The target is a VOC domain-containing protein, a member of the vicinal oxygen chelate family. The site of interest is a group of strands rich in hydrophobic side chains, bordered by loops that carry several charged ones.

Target sequence: MSLELLGLDNVLLPVGDLAEAVDFYERAGFPLAFRLDEAGIAGLKVGTETPGVLLRQEDGLPHRPAGEWSPRLWIEVPDARKAAVELTSAGVVPGAPFSVSTGWTVELADPWGNILGFTDYLKRPSLARATATAGEHEPDREREPTAR

Starting design, a helical minibinder of 71 residues: SKEELRRVLRGFFAYVRRIDDEEIREEARSLLKKVERRIDNLGDDEDPEDLEWGLQAAIREIKRKNRRRRR

In silico complex, binder last:
């Protein structure tokens, strides 16, 4: 027998205060899809894919720094260094951009220690999601978009 | 579609009626009523897919709270 993995579903992030978290993530570039305070949840869009990031309020969870081995959620952007500038302008202070083999990445921690990364493929454009600026048809690496 | 949302919502109202814990039942009923009003008043600037994502997430939370309380 084998598992058939169809794609990434909800990415669940615990937060200590839903209103504070929504403010933080909206400033970090995530559009709000819904917010249901009575259930202590909010959904944030990530590009055109659904579902996206799901915030769950956990009462009593304090502000805390990210752990050394905390998971990272890396989200593709057209240009990570430009994203870092936009984040700073929005009042959200990211770490310094760093180079990886595929491009640049900048990381950001929310107040509860969840780590986000904004990463690009400027050093390996053939691996990037298709954009109009590439001037080419969308690559077929994800030839099964209906496997949702 | 609005029709699919209403069908899902009806099923969840049925589930909520059977919740034993009164506090959870009342909170869940209130939440589903708010979602019902949003569906009825769905405007051009609201995406039905976003509302369904929210409804499904809320239902999962209600069921999670109900399981924890029953222990």
């Amino acid at each position: 027998m084998s598992l058939e993995l169809l794609g990434l579903d909800n990415v669940l992030l615990p937060v200590g205060d839903l209103a504070e978290a929504v403010d933080f993530y909206e400033r970090a570039g995530f559009p709000l899809a819904f917010r249901l305070d009575e259930a202590g949840i909010a959904g944030l869009k990530v590009g055109t894919e659904t579902p996206g990031v799901l915030l769950r309020q956990e009462d009593g969870l304090p502000h805390r720094p990210a752990g050394e081995w905390s998971p990272r959620l890396w989200i593709e952007v057209p240009d990570a260094r430009k994203a870092a500038v936009e984040l700073t302008s929005a009042g959200v202070v990211p770490g310094a951009p760093f180079s990886v083999s595929t491009g640049w990445t900048v990381e950001l921690a929310d107040p509860w220690g969840n780590i986000l990364g904004f990463t690009d493929y400027l050093k390996r454009p053939s691996l990037a999601r298709a954009t109009a600026t590439a001037g080419e048809h969308e690559p077929d690496r994800e030839r099964e978009p209906t496997a949702r | 579609s609005k029709e699919e949302l209403r069908r899902v919502l009806r099923g969840f109202f049925a589930y909520v009626r059977r919740i034993d814990d009164e506090e959870i039942r009342e909170e869940a009923r209130s939440l589903l009523k708010k979602v019902e009003r949003r569906i009825d008043n769905l405007g051009d600037d609201e995406d039905p897919e976003d509302l369904e994502w929210g409804l499904q997430a809320a239902i999962r939370e209600i069921k999670r709270k109900n399981r924890r309380r029953r222990r």

All structures and outcomes here are computed, and none has been confirmed by experiment. The binder meets the site with its second and third helices. Each candidate is made from the baseline, the best design so far, and compared with it.

We begin on binder helix 2 with Glu27 to Asp. The glutamate only grazes the target's Glu38. Predicted binding is about the same, so the starting design remains the baseline. The shorter aspartate has no stable contact, but there was probably little to lose.

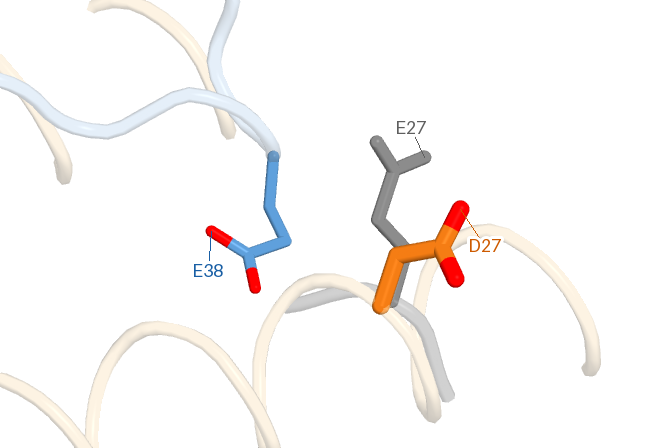
Glu27 to Asp, with the old side chain in gray, the new one in orange and the target's Glu38 in blue. Each close-up shows one of several predicted models, with close polar atoms joined by dashes; the discussion ignores those that don't recur across predictions.

Glu61 to Asp applies the same shortening on helix 3, where the glutamate lies against target Ile41 and Arg56 and forms a salt bridge with that arginine. The modelled interface deteriorates sharply, and the binder cannot be placed reliably. Since the charge is unchanged, reach is the likely issue: aspartate is one methylene shorter.

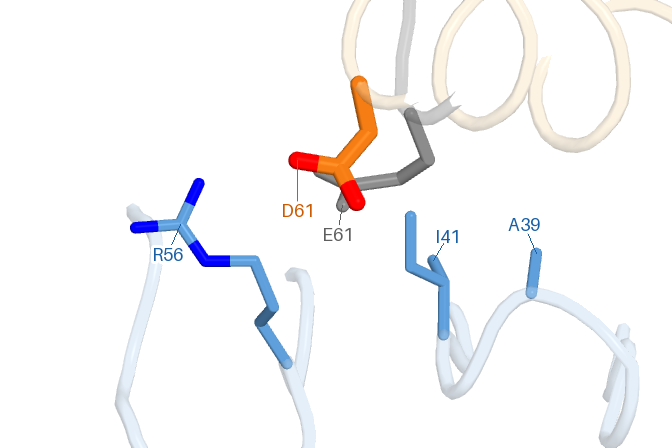
Glu61 to Asp, with target Ala39, Ile41 and Arg56.

Now consider Trp53 to Met, also on helix 3. The tryptophan hydrogen-bonds to target Asn10 and rests against Ala33, Phe34, Gly43, Leu44, Pro51, Gly52 and Val53. This mutation is predicted to diminish binding greatly, and no dependable arrangement emerges. Methionine is hydrophobic too, but presumably cannot replace a broad, rigid ring that also donates a hydrogen bond.

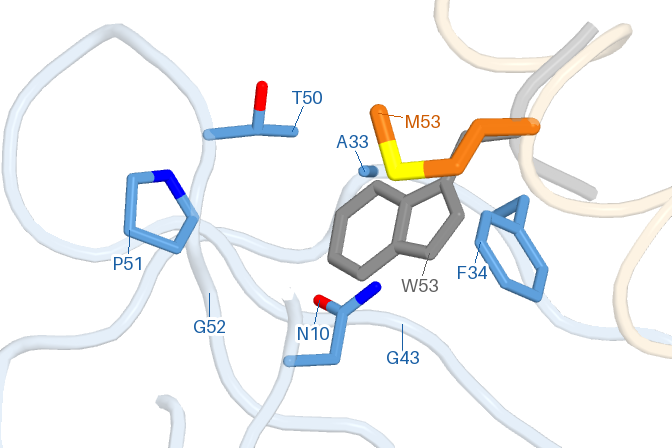
Trp53 to Met, with target Asn10, Ala33, Phe34, Gly43 and Thr50 through Gly52.

Farther along that helix, Arg64 to Pro replaces a side chain that leans on target Arg56 despite their shared positive charge. The modelled interface deteriorates, and the binder's placement becomes uncertain. Proline lacks the backbone NH used in helical hydrogen bonding, so it may distort the helix as well as remove a contact.

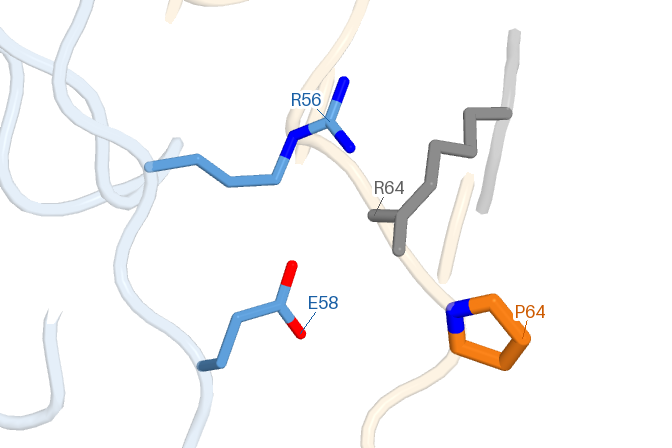
Arg64 to Pro, laid onto the earlier design's pose, with target Arg56 and Glu58.

Glu27 to Arg reverses the charge of the binder residue that brushes target Glu38. It is predicted to boost binding and joins the baseline. The arginine lightly touches target Asp37 and Glu38, and attraction to this acidic loop is a plausible explanation. Elsewhere, binder Leu31, Trp53 and Ile62 gain contacts with target Glu38, Thr50 and Ala39, respectively.

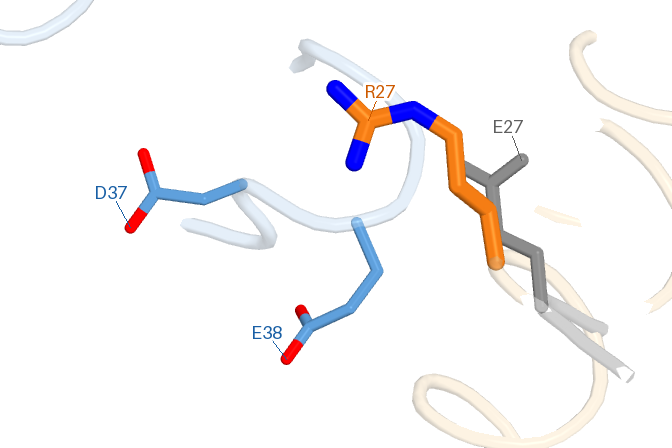
Glu27 to Arg, with target Asp37 and Glu38.

The next candidate combines Leu31 to Tyr with Glu61 to Trp. On helix 2, Leu31 sits against target Leu36 and Glu38, while Glu61 touches target Ala39 and Ile41 and pairs with Arg56. The modelled interface deteriorates severely, leaving no trustworthy pose. Either ring could crowd the site, and tryptophan cannot make the salt bridge, but the two mutations' effects cannot be separated.

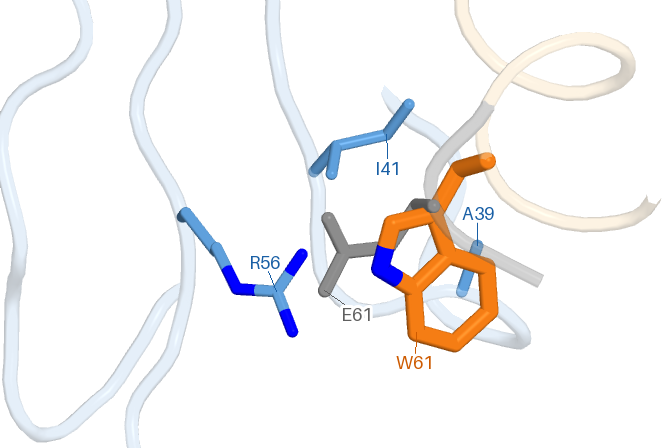
Glu61 to Trp, with target Ala39, Ile41 and Arg56.

In Lys34 to Glu, the residue replaced is a helix 2 lysine that lies against target Glu38 and forms a salt bridge with it. The modelled interface improves, and Glu34 is carried forward. It still touches Glu38, now putting two negative charges close together, so this pair does not explain the gain.

The surroundings may matter more. Binder Ser30 now meets target Glu38, and binder Arg38 hydrogen-bonds to the backbone of target Arg35. The binder's Trp53 gains packing against target Asn10 while losing Pro51 and Val53.

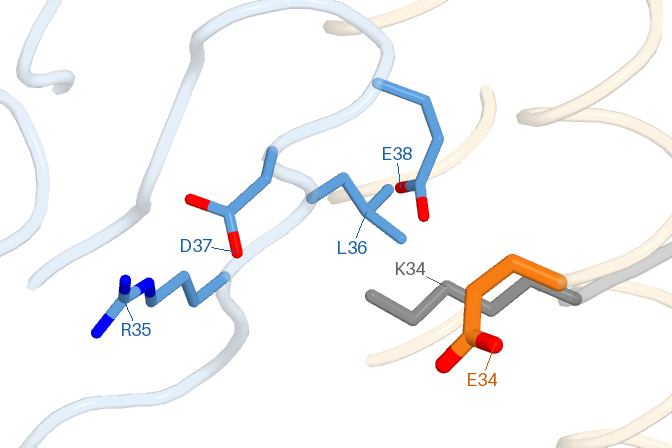
Lys34 to Glu, with target Arg35, Leu36, Asp37 and Glu38.

Leu55 to Asn and Arg64 to Phe come together on helix 3. Leu55 just reaches target Leu36, while Arg64 rests on target Arg56 and, in this baseline, forms a salt bridge with Glu58. The pair is predicted to diminish binding heavily, with no clear placement of the binder. Losing either the hydrophobic leucine or the salt bridge could be responsible.

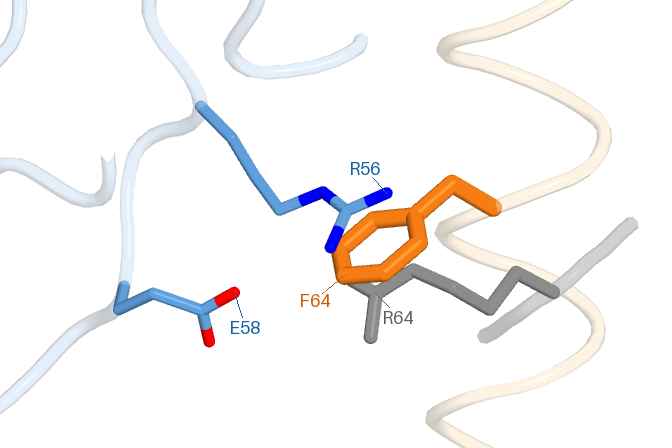
Arg64 to Phe, laid onto the earlier design's pose, with target Arg56 and Glu58.

Another helix 3 pair is Asp50 to Asn with Gln56 to Lys. Asp50 touches target Ala33 and makes a salt bridge with Lys45, whereas Gln56 has no consistent partner. Together they are predicted to boost binding, and both enter the baseline.

Asn50 keeps the Ala33 contact without the salt bridge, and Lys56 has no lasting contact. Binder Trp53 regains target Pro51 and loses its packing against Asn10. These contacts give no clear explanation. Both mutations make the binder more positive, which might suit an acidic target, but neither can be credited alone.

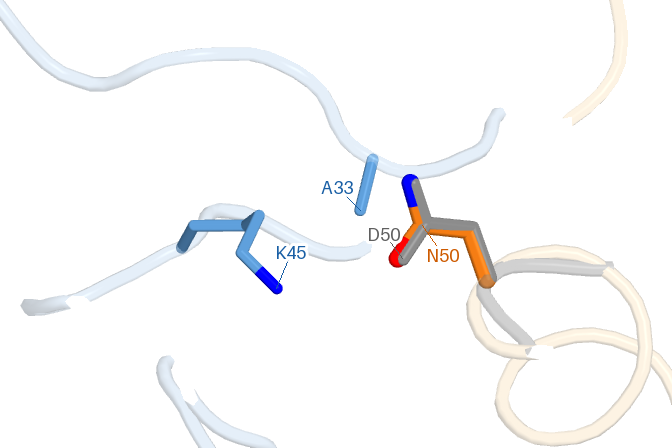
Asp50 to Asn, with target Ala33 and Lys45.

Asp44 to Thr changes a binder loop residue with no stable target contact, and the accompanying Ala57 to Met changes a helix 3 residue resting on target Leu54. The modelled interface holds level, so neither is kept. Methionine reaches target Phe34 as well as Leu54, but binder Ile62 leaves target Ala39 and binder Arg64 loses its salt bridge to Glu58. Gains and losses may cancel.

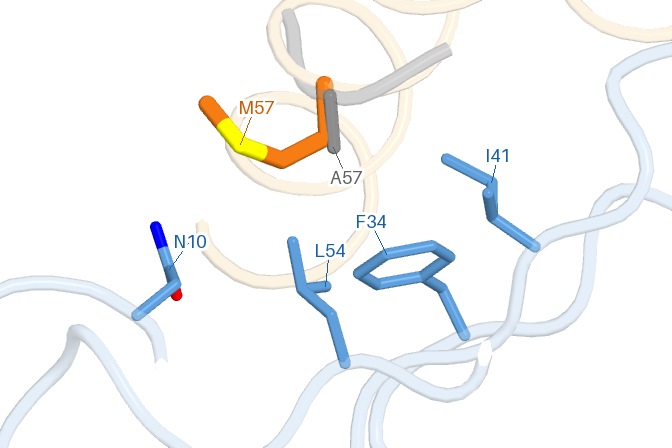
Ala57 to Met, with target Asn10, Phe34, Ile41 and Leu54.

Ile24 to Val trims a helix 2 side chain that has no regular contact with the target. Predicted binding hardly moves, and the baseline stands. Valine likewise finds no partner, so the missing methylene probably matters little to the interface.

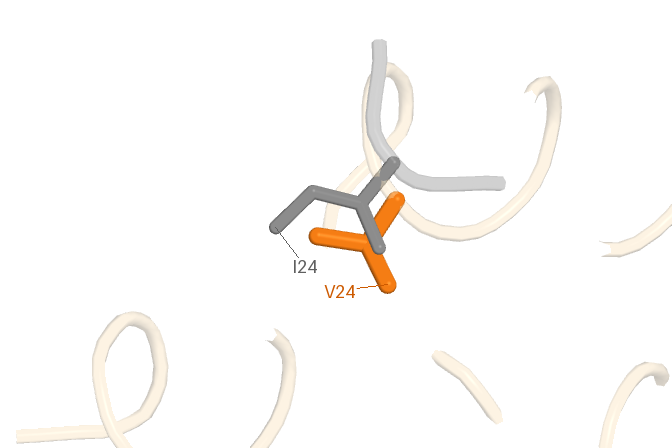
Ile24 to Val, with no target residue near enough to draw.

With Glu34 to Arg, we return to the binder glutamate lying against the like-charged target Glu38. The modelled interface deteriorates markedly. Arginine does form a salt bridge with Glu38, but binder Ser30 loses its contact there. Hydrogen bonds to the target backbone also disappear: from binder Arg38 to Arg35, and from binder Arg27 to Asp37, a bond the baseline has by now acquired. The bulky guanidinium group may unsettle its neighbours.

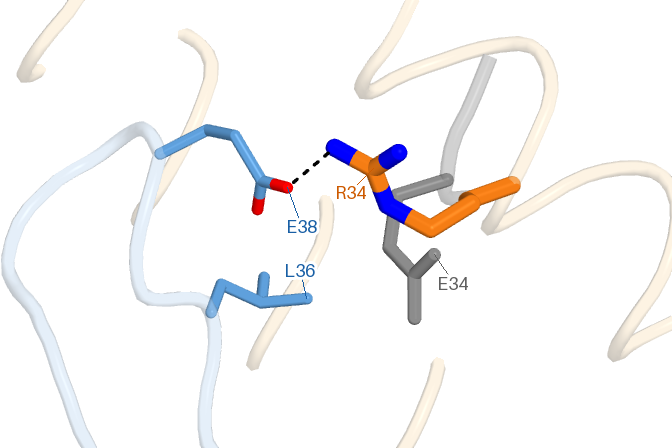
Glu34 to Arg, with target Leu36 and Glu38.

Near the binder's C terminus, Arg69 to Lys alters a residue without a steady partner on the target. Binding is expected to stay much the same, and Arg69 is retained. Lysine is equally unengaged. Binder Arg27 loses its hydrogen bonds to the backbone of target Asp37 and Glu38, which suggests that those bonds alone are not decisive.

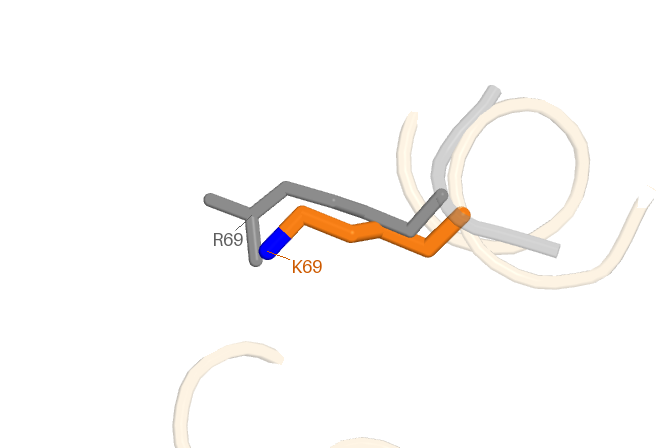
Arg69 to Lys, with no target residue near enough to draw.

Glu34 to Lys restores the starting residue in place of the glutamate beside target Glu38. The modelled interface fares about as well as before, and the baseline keeps Glu34. The salt bridge returns, the contacts of binder Ser30 and Arg38 go, and Trp53 trades target Leu54 for Val53.

Glutamate's earlier advantage thus seems to depend on the rest of the sequence. Because lysine is tolerated where arginine is not, neither positive charge nor the loss of the Ser30 and Arg38 contacts is enough to explain the arginine result.

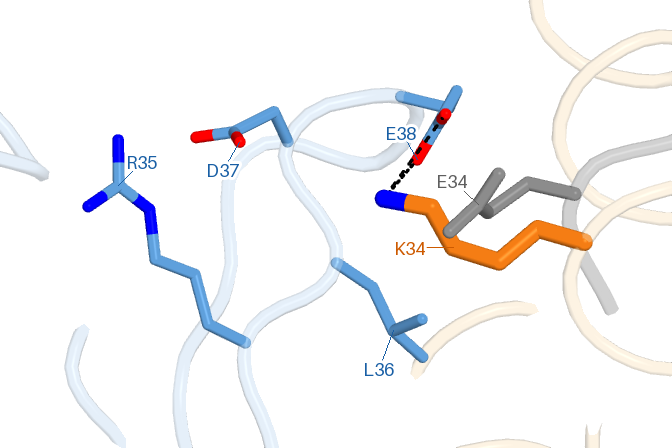
Glu34 to Lys, with target Arg35, Leu36, Asp37 and Glu38.

Leu55 to Arg puts a charge where the binder's leucine skims target Leu36. It is predicted to diminish binding drastically, and the complex has no reliable geometry. So light a contact hardly accounts for this. Leucine may instead support packing between the binder's helices, which would also fit the candidate containing Asn55.

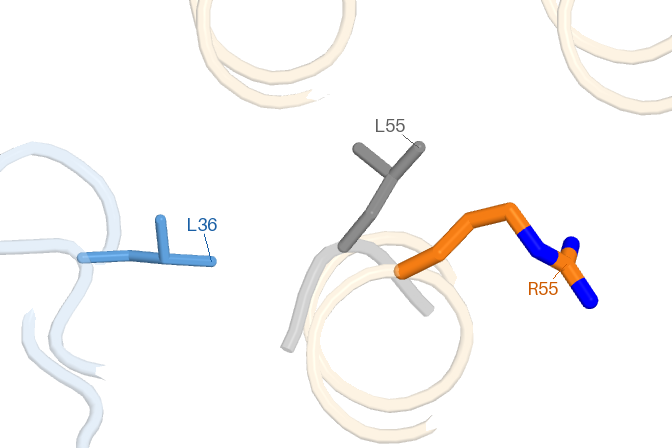
Leu55 to Arg, with target Leu36.

Lys65 to Arg keeps the charge of a helix 3 residue in faint contact with target Ala39. Predicted binding is essentially unchanged, and the mutation is set aside. Arginine adds a hydrogen bond to the backbone of target Gln57, perhaps too peripheral to contribute much.

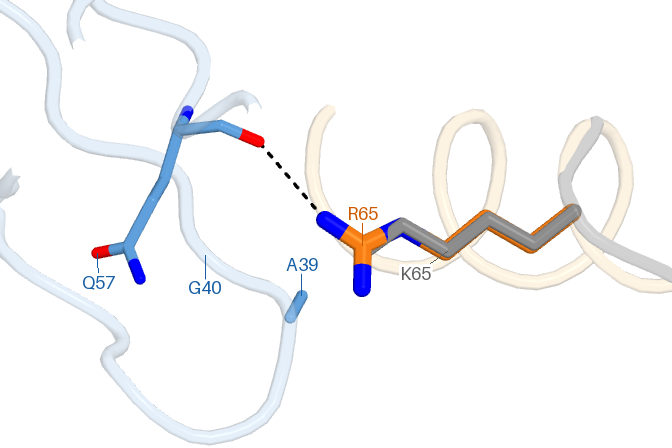
Lys65 to Arg, with target Ala39, Gly40 and Gln57.

Take next Gly54 to Leu together with Lys65 to Glu. The helix 3 glycine lies just within reach of target Phe34 and Leu36, and the lysine grazes target Ala39. Here the modelled interface deteriorates. Leu54 packs against both hydrophobic residues, while Glu65 has no stable contact.

Binder Leu31 and Trp53 gain target Ala39 and Val53, respectively, and binder Arg60 pairs with target Asp9. However, binder Arg27, Ser30 and Glu34 all lose contacts with the target's acidic loop. Leucine may wedge the binder into a shifted position, though the charge reversal could also be the cause.

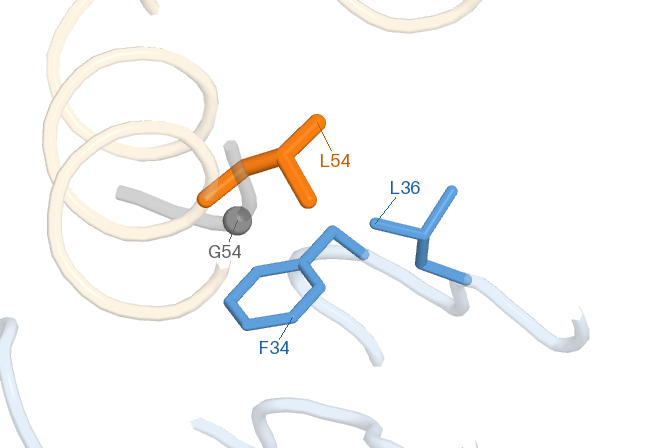
Gly54 to Leu, with target Phe34 and Leu36.

Asp44 to Thr now appears alone, at the binder loop position that lacks a target partner. The modelled interface neither improves nor deteriorates appreciably, so the baseline stays. Threonine also makes no lasting contact, consistent with a position outside the interface.

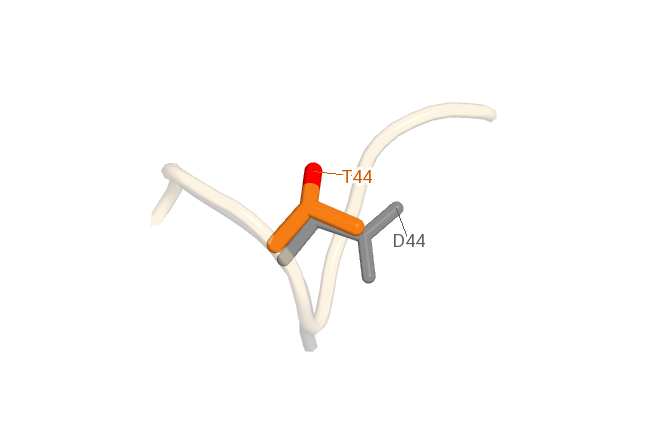
Asp44 to Thr, with no target residue near enough to draw.

Ser30 to Ala removes the hydroxyl from a helix 2 residue touching target Glu38. Computed binding stays about level, and serine is kept. Alanine preserves the contact, although binder Arg27 loses its bond to the backbone of target Asp37. The hydroxyl appears dispensable.

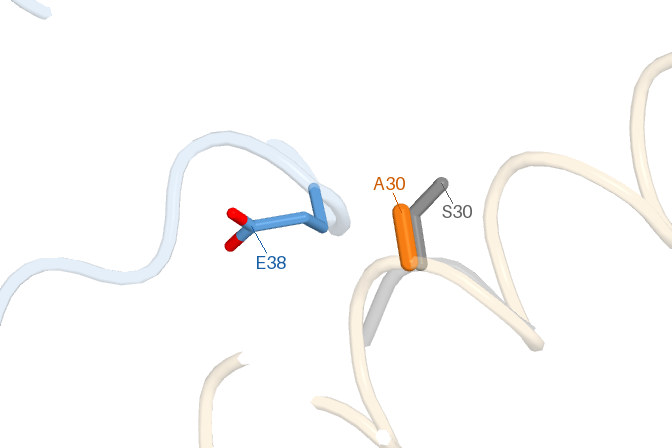
Ser30 to Ala, with target Glu38.

The best design overall carries Glu27 to Arg, Lys34 to Glu, Asp50 to Asn and Gln56 to Lys. Its interface is modelled with confidence, and its predicted binding is far better than that of the starting design.

Final sequence: SKEELRRVLRGFFAYVRRIDDEEIRERARSLLKEVERRIDNLGDDEDPENLEWGLKAAIREIKRKNRRRRR

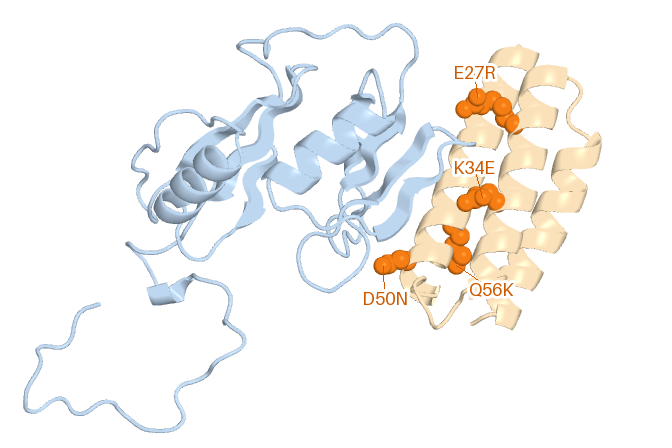
The whole final complex, with the target in pale blue, the binder in pale orange and the side chains that differ from the start as orange spheres.

Against this target, the predictions favor a binder anchored by helix 3. Position 53 suits a broad aromatic ring, with tryptophan covering the patch around target Phe34 and hydrogen-bonding to Asn10. Position 61 suits an acid with glutamate's reach toward target Arg56. Leucine at 55 and arginine at 64, the latter beside target Glu58, are worth preserving, and Asn50 with Lys56 is favored as a pair. On helix 2, the predictions favor arginine at 27 facing target Asp37 and Glu38, with binder Leu31 retained against target Leu36. Serine or alanine serves at 30, and glutamate or lysine at 34 in the final setting.

The predictions argue against methionine at 53, aspartate at 61, proline at 64 and arginine at 34 or 55. Bulkier residues at 31 and 54 deserve caution, although each is tested only alongside another mutation. An added salt bridge, hydrogen bond or hydrophobic contact does not by itself raise predicted binding here, so each should be judged by how the whole interface responds.